Reshaping a nanobody against a Uma2 family endonuclease

A lone tryptophan stands out in the binding site of this Uma2 family endonuclease from Micromonospora. It sits in a loop, while strands and a helical stretch rich in aliphatic side chains supply much of the remaining surface.

Target sequence: MTAALHDEFPPPGEWTTDDLDRLPDDGRRRPELLDGNLLMSPSPTRLHQSIAGRLMAALEETCPADLDVTQGVEVRISRRRSFIPDLLVAELDASVRNPSQYRANEVLLVVEIVSEGSRSIDRVLKPALYAEADIPYFWRIETEAGIVVHAHKLDPVKQVYVEQARMTDGILLPEPWEMDIPLARITPRSR

Starting nanobody sequence: QVQLVESGGGPVEAGGSLRLSCAASGRTDDIILMAWFRQAPGKEREFLSVLLLSVDVTSIADSVKGRFTMSRDPAKITVYLQMNGLKPEDTAVYYCAAVSGRNLGILSGSDDYFDWGQGTQVTVSS

All structures and effects on binding described here were computed, and none was measured. Numbering runs sequentially along each chain, without an antibody scheme. Every substitution was in the binder, and each candidate was built from and compared with the incumbent, the best design so far.

The first candidate was S59K+R102K+S108T+Y113F. In CDR2, S59 rested against target V124. In CDR3, Y113 lay against target R119 and I121, while R102 and S108 made only glancing contact. The variant was predicted to lose much affinity. It had no reliable pose, so no single cause could be identified.

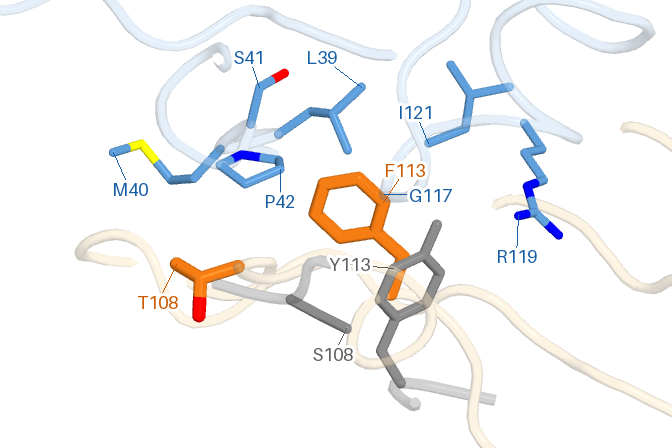
Y113F and S108T near target P42, R119 and I121, with old side chains gray, new ones orange and target residues blue. Dashes in these pictures mark polar contacts in a single prediction; the description keeps to bonds found in a majority of the models.

In S54F+L104R+S110W, the original S54 in CDR2 hydrogen-bonded to target D35, while in CDR3 L104 contacted target N37 and S110 grazed target R119. This candidate was modelled as binding worse, with no dependable placement. Phenylalanine cannot replace the serine's hydrogen bond, which may have contributed.

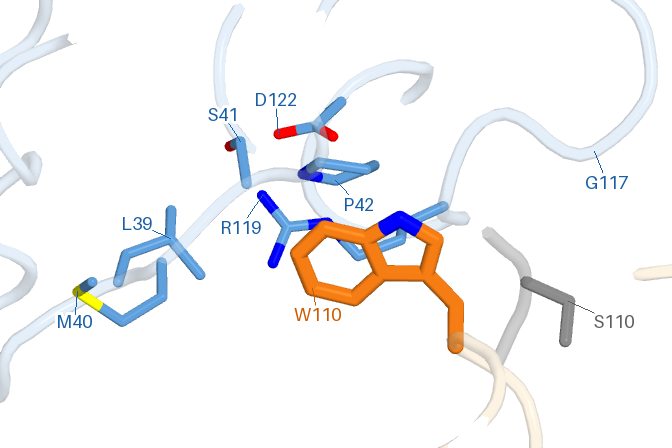
S110W near target P42, G117 and R119, with the variant laid onto the earlier design's pose.

V55I+G101D altered two peripheral positions: V55 in CDR2 skimmed target R81 and E132, and G101 in CDR3 skimmed target P12 and N37. With these substitutions, the binder was expected to bind less tightly. Its pose was uncertain, although an aspartate near target D35 might have been repelled.

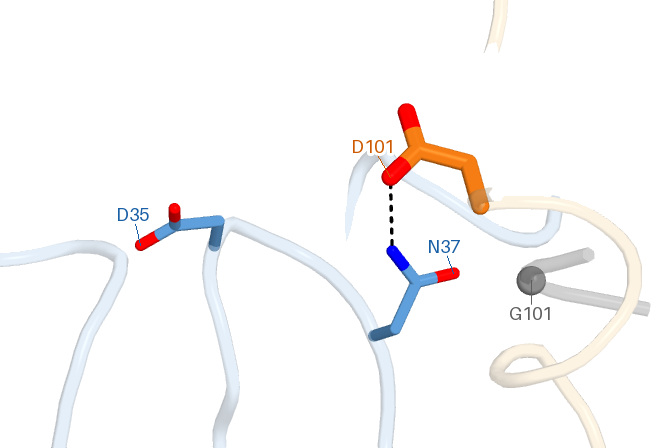
G101D beside target D35 and N37.

V55I+S59G+G105F combined the same isoleucine with changes at S59, against target V124, and G105 in CDR3, which brushed target L38 and M40. It was predicted to outbind the incumbent by a wide margin and replaced it. F105 packed against target L38, while I55 and G59 touched the target only lightly. Added hydrophobic contact or relief of crowding near target V124 could explain the gain.

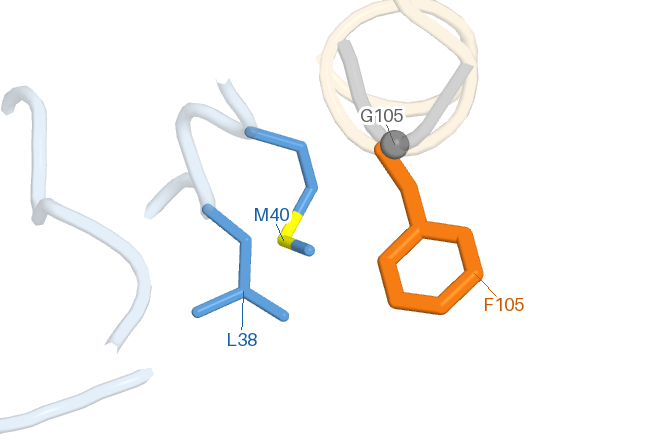
G105F beside target L38 and M40.

Next came I32V+G101S. I32 in CDR1 leaned on target N37, which G101 only grazed. With this pair, predicted affinity rose, and both were carried forward. V32 eased away from target N37, while S101 hydrogen-bonded to it and contacted target P12. Binder framework residue D62 also gained a salt bridge with target R140. A small hydroxyl side chain plausibly suited the asparagine, though neither substitution was tested alone.

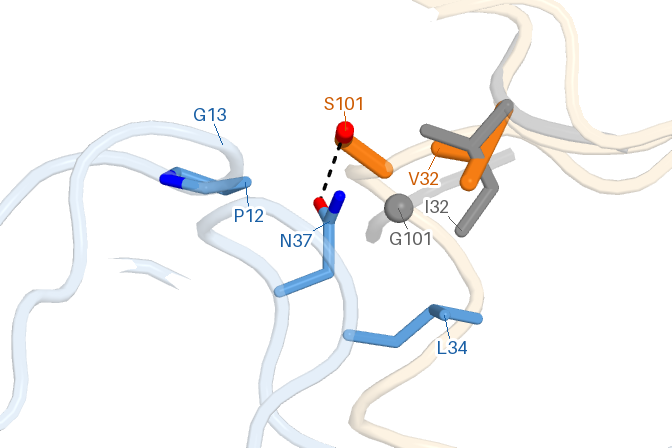
G101S and I32V near target P12, L34 and N37.

I55E+F105M+S110W changed the lightly engaged I55 and S110 along with F105, now nestled against target P12, W15 and L38. The variant roughly kept its predicted affinity, and the incumbent stayed. E55 formed a salt bridge with target R81 but approached the acidic D35 and E132. M105 retained only target L38, while W110 met target R119, S120 and I121. Gains and losses may have cancelled.

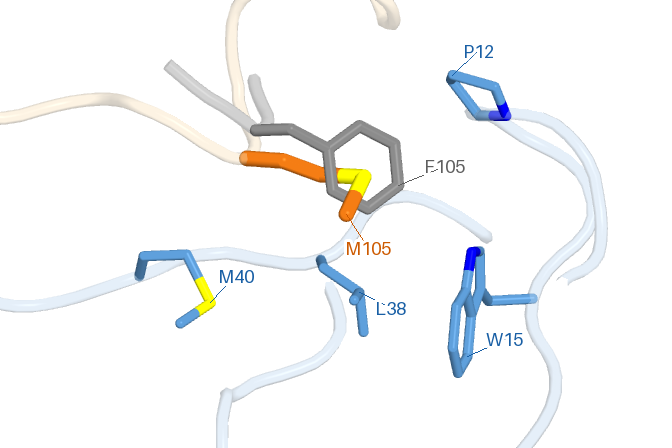
F105M among target P12, W15, L38 and M40.

In L33W+S54G+R102L+L107T, L33 in CDR1 had contacted target L34 and I121, and S54 had bonded to target D35. In CDR3, R102 had grazed target P12 and L107 had rested on target M40. Binding was computed to be far worse, and no credible pose emerged. Crowding by tryptophan and loss of the serine hydroxyl were both possible causes.

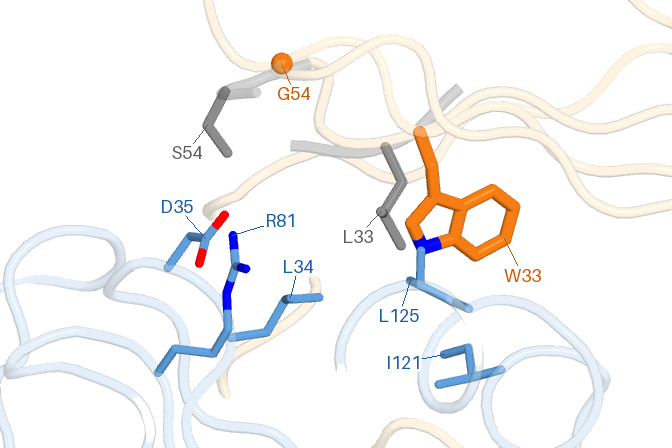
L33W and S54G near target L34, D35, I121 and L125.

S54D+S101L+L107F replaced the hydrogen-bond partners of target D35 and N37, plus the leucine on target M40. The binder was expected to bind far less tightly. It could not be placed reliably, but aspartate would probably repel target D35, and a leucine side chain cannot hydrogen-bond.

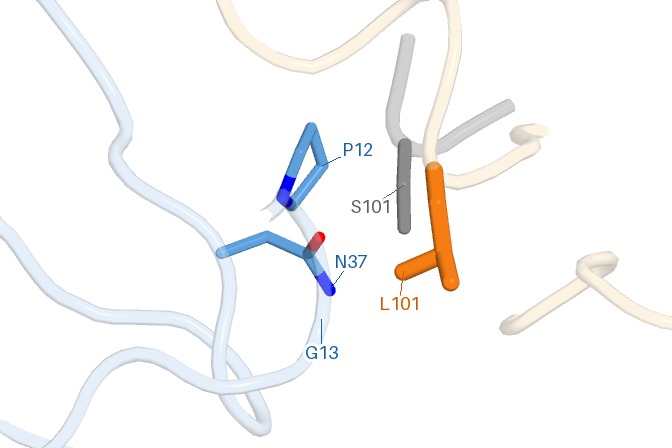
S101L beside target P12, G13 and N37.

G59F+F105Y+S110I involved G59, just touching target V124, F105, against target P12, W15 and L38, and the peripheral S110. This candidate was predicted to fall far short of the incumbent. Y105 hydrogen-bonded to target W15 and F59 reached target L125, A128 and L129, but the pose shifted and binder L33, V50 and V57 lost helix contacts. The added bulk may have displaced better packing.

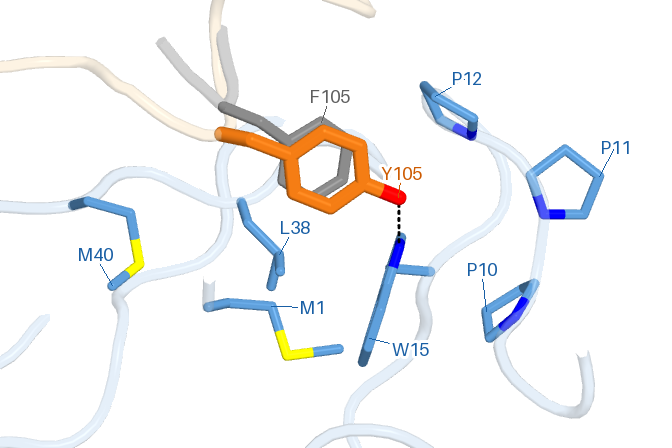
F105Y among target P12, W15 and L38.

In T58A+G59S+S101Q+F105P, T58 and G59 had skimmed the target helix, S101 had bonded to target N37, and F105 had covered target P12, W15 and L38. Predicted affinity fell sharply, and the pose was unresolved. Glutamine may have been too long, or proline may have distorted CDR3.

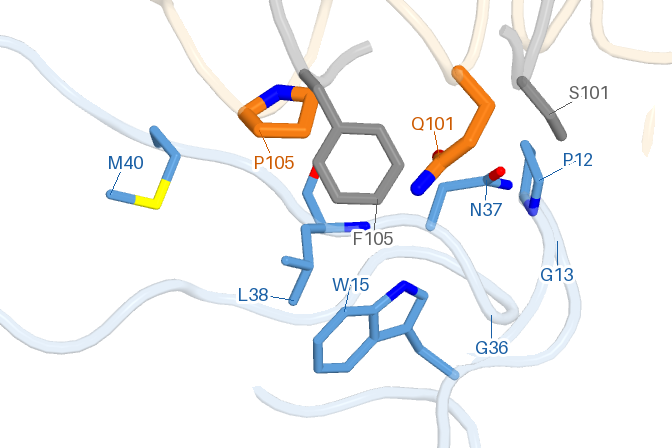
S101Q and F105P near target P12, W15, N37 and L38.

L33Y+L52N+V57Y changed a hydrophobic group: L33 on target L34 and I121 and, in CDR2, L52 on target L34 and L129 and V57 on target A128, L129 and E132. The variant lost much of its predicted affinity. No trustworthy pose remained, perhaps because a polar amide and large rings fitted this mostly aliphatic surface poorly.

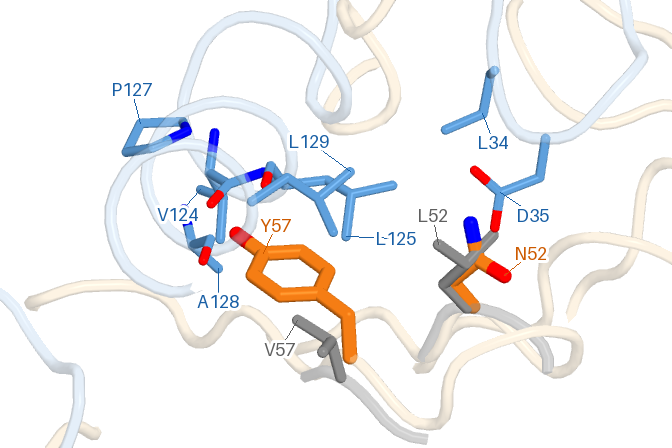
V57Y and L52N near target L34, A128 and L129, with the variant laid onto the earlier design's pose.

V57A+L104Y paired that helix-facing valine with L104, which contacted target N37. It was modelled as binding far worse. In a shifted pose, both new side chains made only faint contact, and binder S101 lost its bond to target N37. Looser packing on both helix and strand was a likely reason.

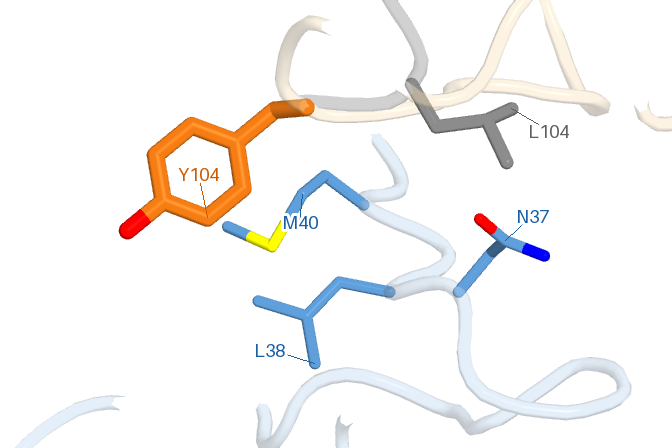
L104Y beside target N37, L38 and M40.

G59S+L104I+F105W+G109L altered G59 near target V124, L104 on target N37, F105 on target P12, W15 and L38, and G109 in CDR3, which grazed target G117 and R119. The binder was expected to bind much less tightly. S59 bonded to the backbone of target V124 and L109 met target L39 and I121, but I104 made little contact and W105 moved to target F9. Binder L33 and V57 also lost helix contacts, so the losses apparently outweighed the additions.

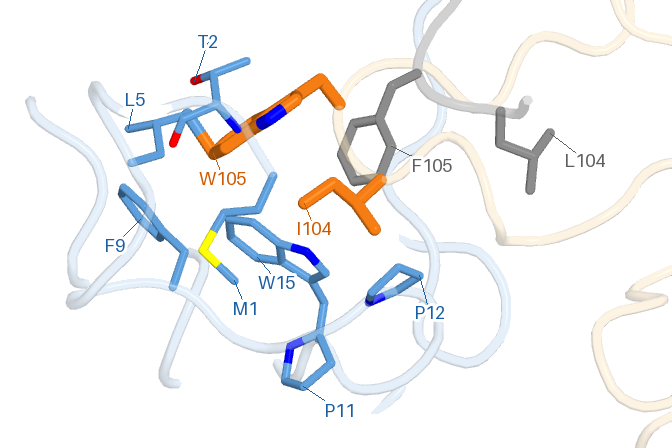
F105W and L104I near target F9, P12 and W15.

S54V+S110N exchanged the serine bonded to target D35 and the serine skimming target G117 and R119. It was predicted to trail the incumbent badly. V54 found no stable partner, N110 remained marginal, and binder S101 lost its bond to target N37. The missing hydroxyl at 54 seemed the likelier cause.

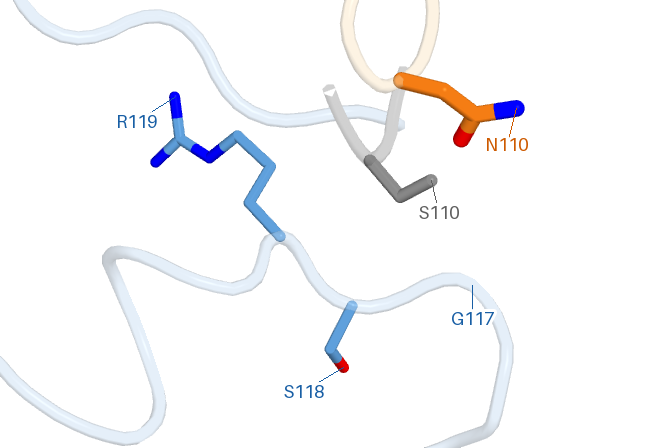
S110N beside target G117, S118 and R119.

In D30S+I55V+F105G+G109L, D30 in CDR1 had no lasting contact, I55 and G109 had light ones, and F105 lay against target P12, W15 and L38. Predicted affinity rose, making this the incumbent. The pose shifted, G105 formed a backbone-to-backbone hydrogen bond with target L38, and L109 packed against target L39 and I121. Binder F47 and V50 also reached target I121, while S30 stayed free and V55 peripheral. Since L109 had also appeared in a losing candidate, its value may have depended on its neighbours, with glycine letting CDR3 settle along the strand.

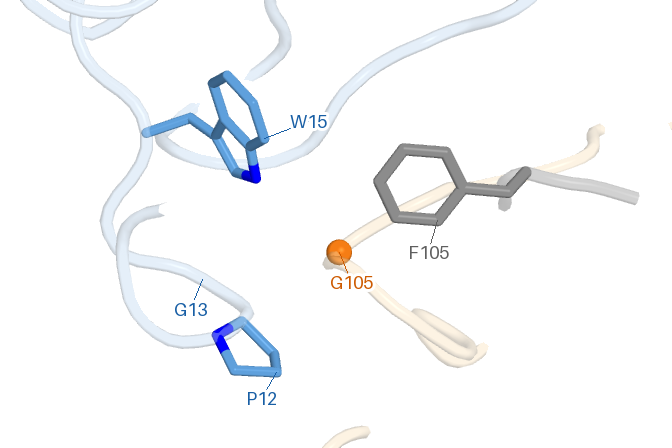
F105G near target P12, G13 and W15, with the old binder laid onto the new pose.

V32N+L52S+S54K+S110W changed V32, grazing target N37, L52, on target L34 and L129, S54, bonded to target D35, and the now unengaged S110. The variant suffered a large predicted loss of affinity. In a different pose, W110 contacted target L39 and I121, but N32, S52 and K54 had no stable contacts, suggesting that CDR2 had lost its anchorage.

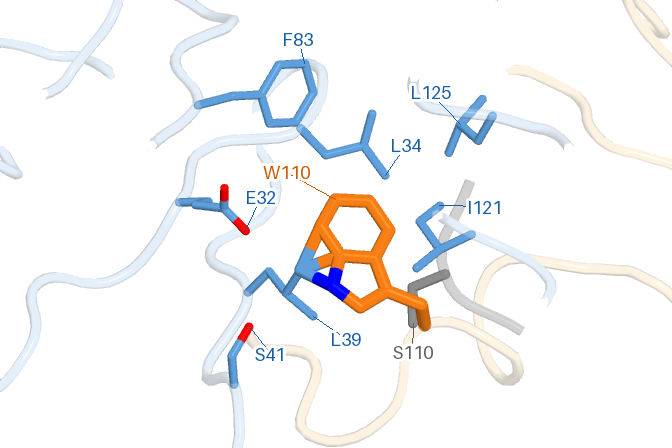
S110W near target L39 and I121, with the old binder laid onto the new pose.

The best design overall was therefore the fifteenth candidate, predicted to bind far better than the starting nanobody and modelled with a confident interface. It carried D30S+I32V+S59G+G101S+G109L, with positions 55 and 105 back at their original residues.

Final sequence: QVQLVESGGGPVEAGGSLRLSCAASGRTDSIVLMAWFRQAPGKEREFLSVLLLSVDVTGIADSVKGRFTMSRDPAKITVYLQMNGLKPEDTAVYYCAAVSSRNLGILSLSDDYFDWGQGTQVTVSS

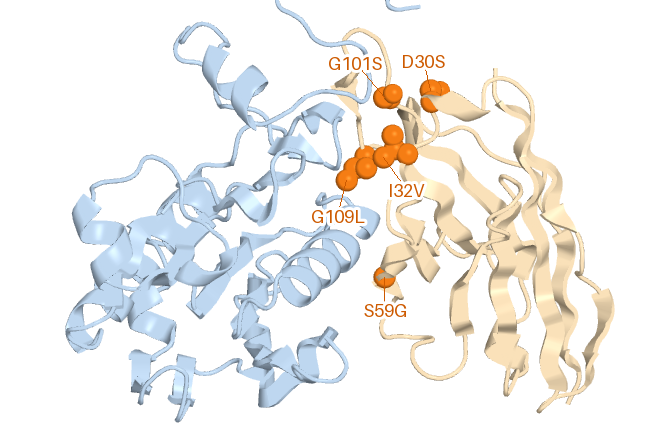
The whole final complex, with the target pale blue, the binder pale orange and side chains that differ from the start as orange spheres.

Against this target, the predictions favored a closely fitting hydrophobic face. Binder L33, V50, L52, V57 and L109, helped by F47 and F114, covered the target helix from I121 to L129 and strand residues L34 and L39. They also favored a CDR3 lying along the strand, with the backbones of G105 and L107 bonded to target L38, I106 packed against it, and L104 contacting target F9 and bonding through its backbone to target W15.

Small residues completed the preferred binder: serine at 54 for target D35, serine at 101, and glycine at 59. Because substitutions came in groups, these preferences remain inferences. Still, the predictions argued against replacing S54 or L104, placing large aromatics at 33, 57 or 59, making 52 polar, shrinking 57, or putting an acidic or longer side chain at 101.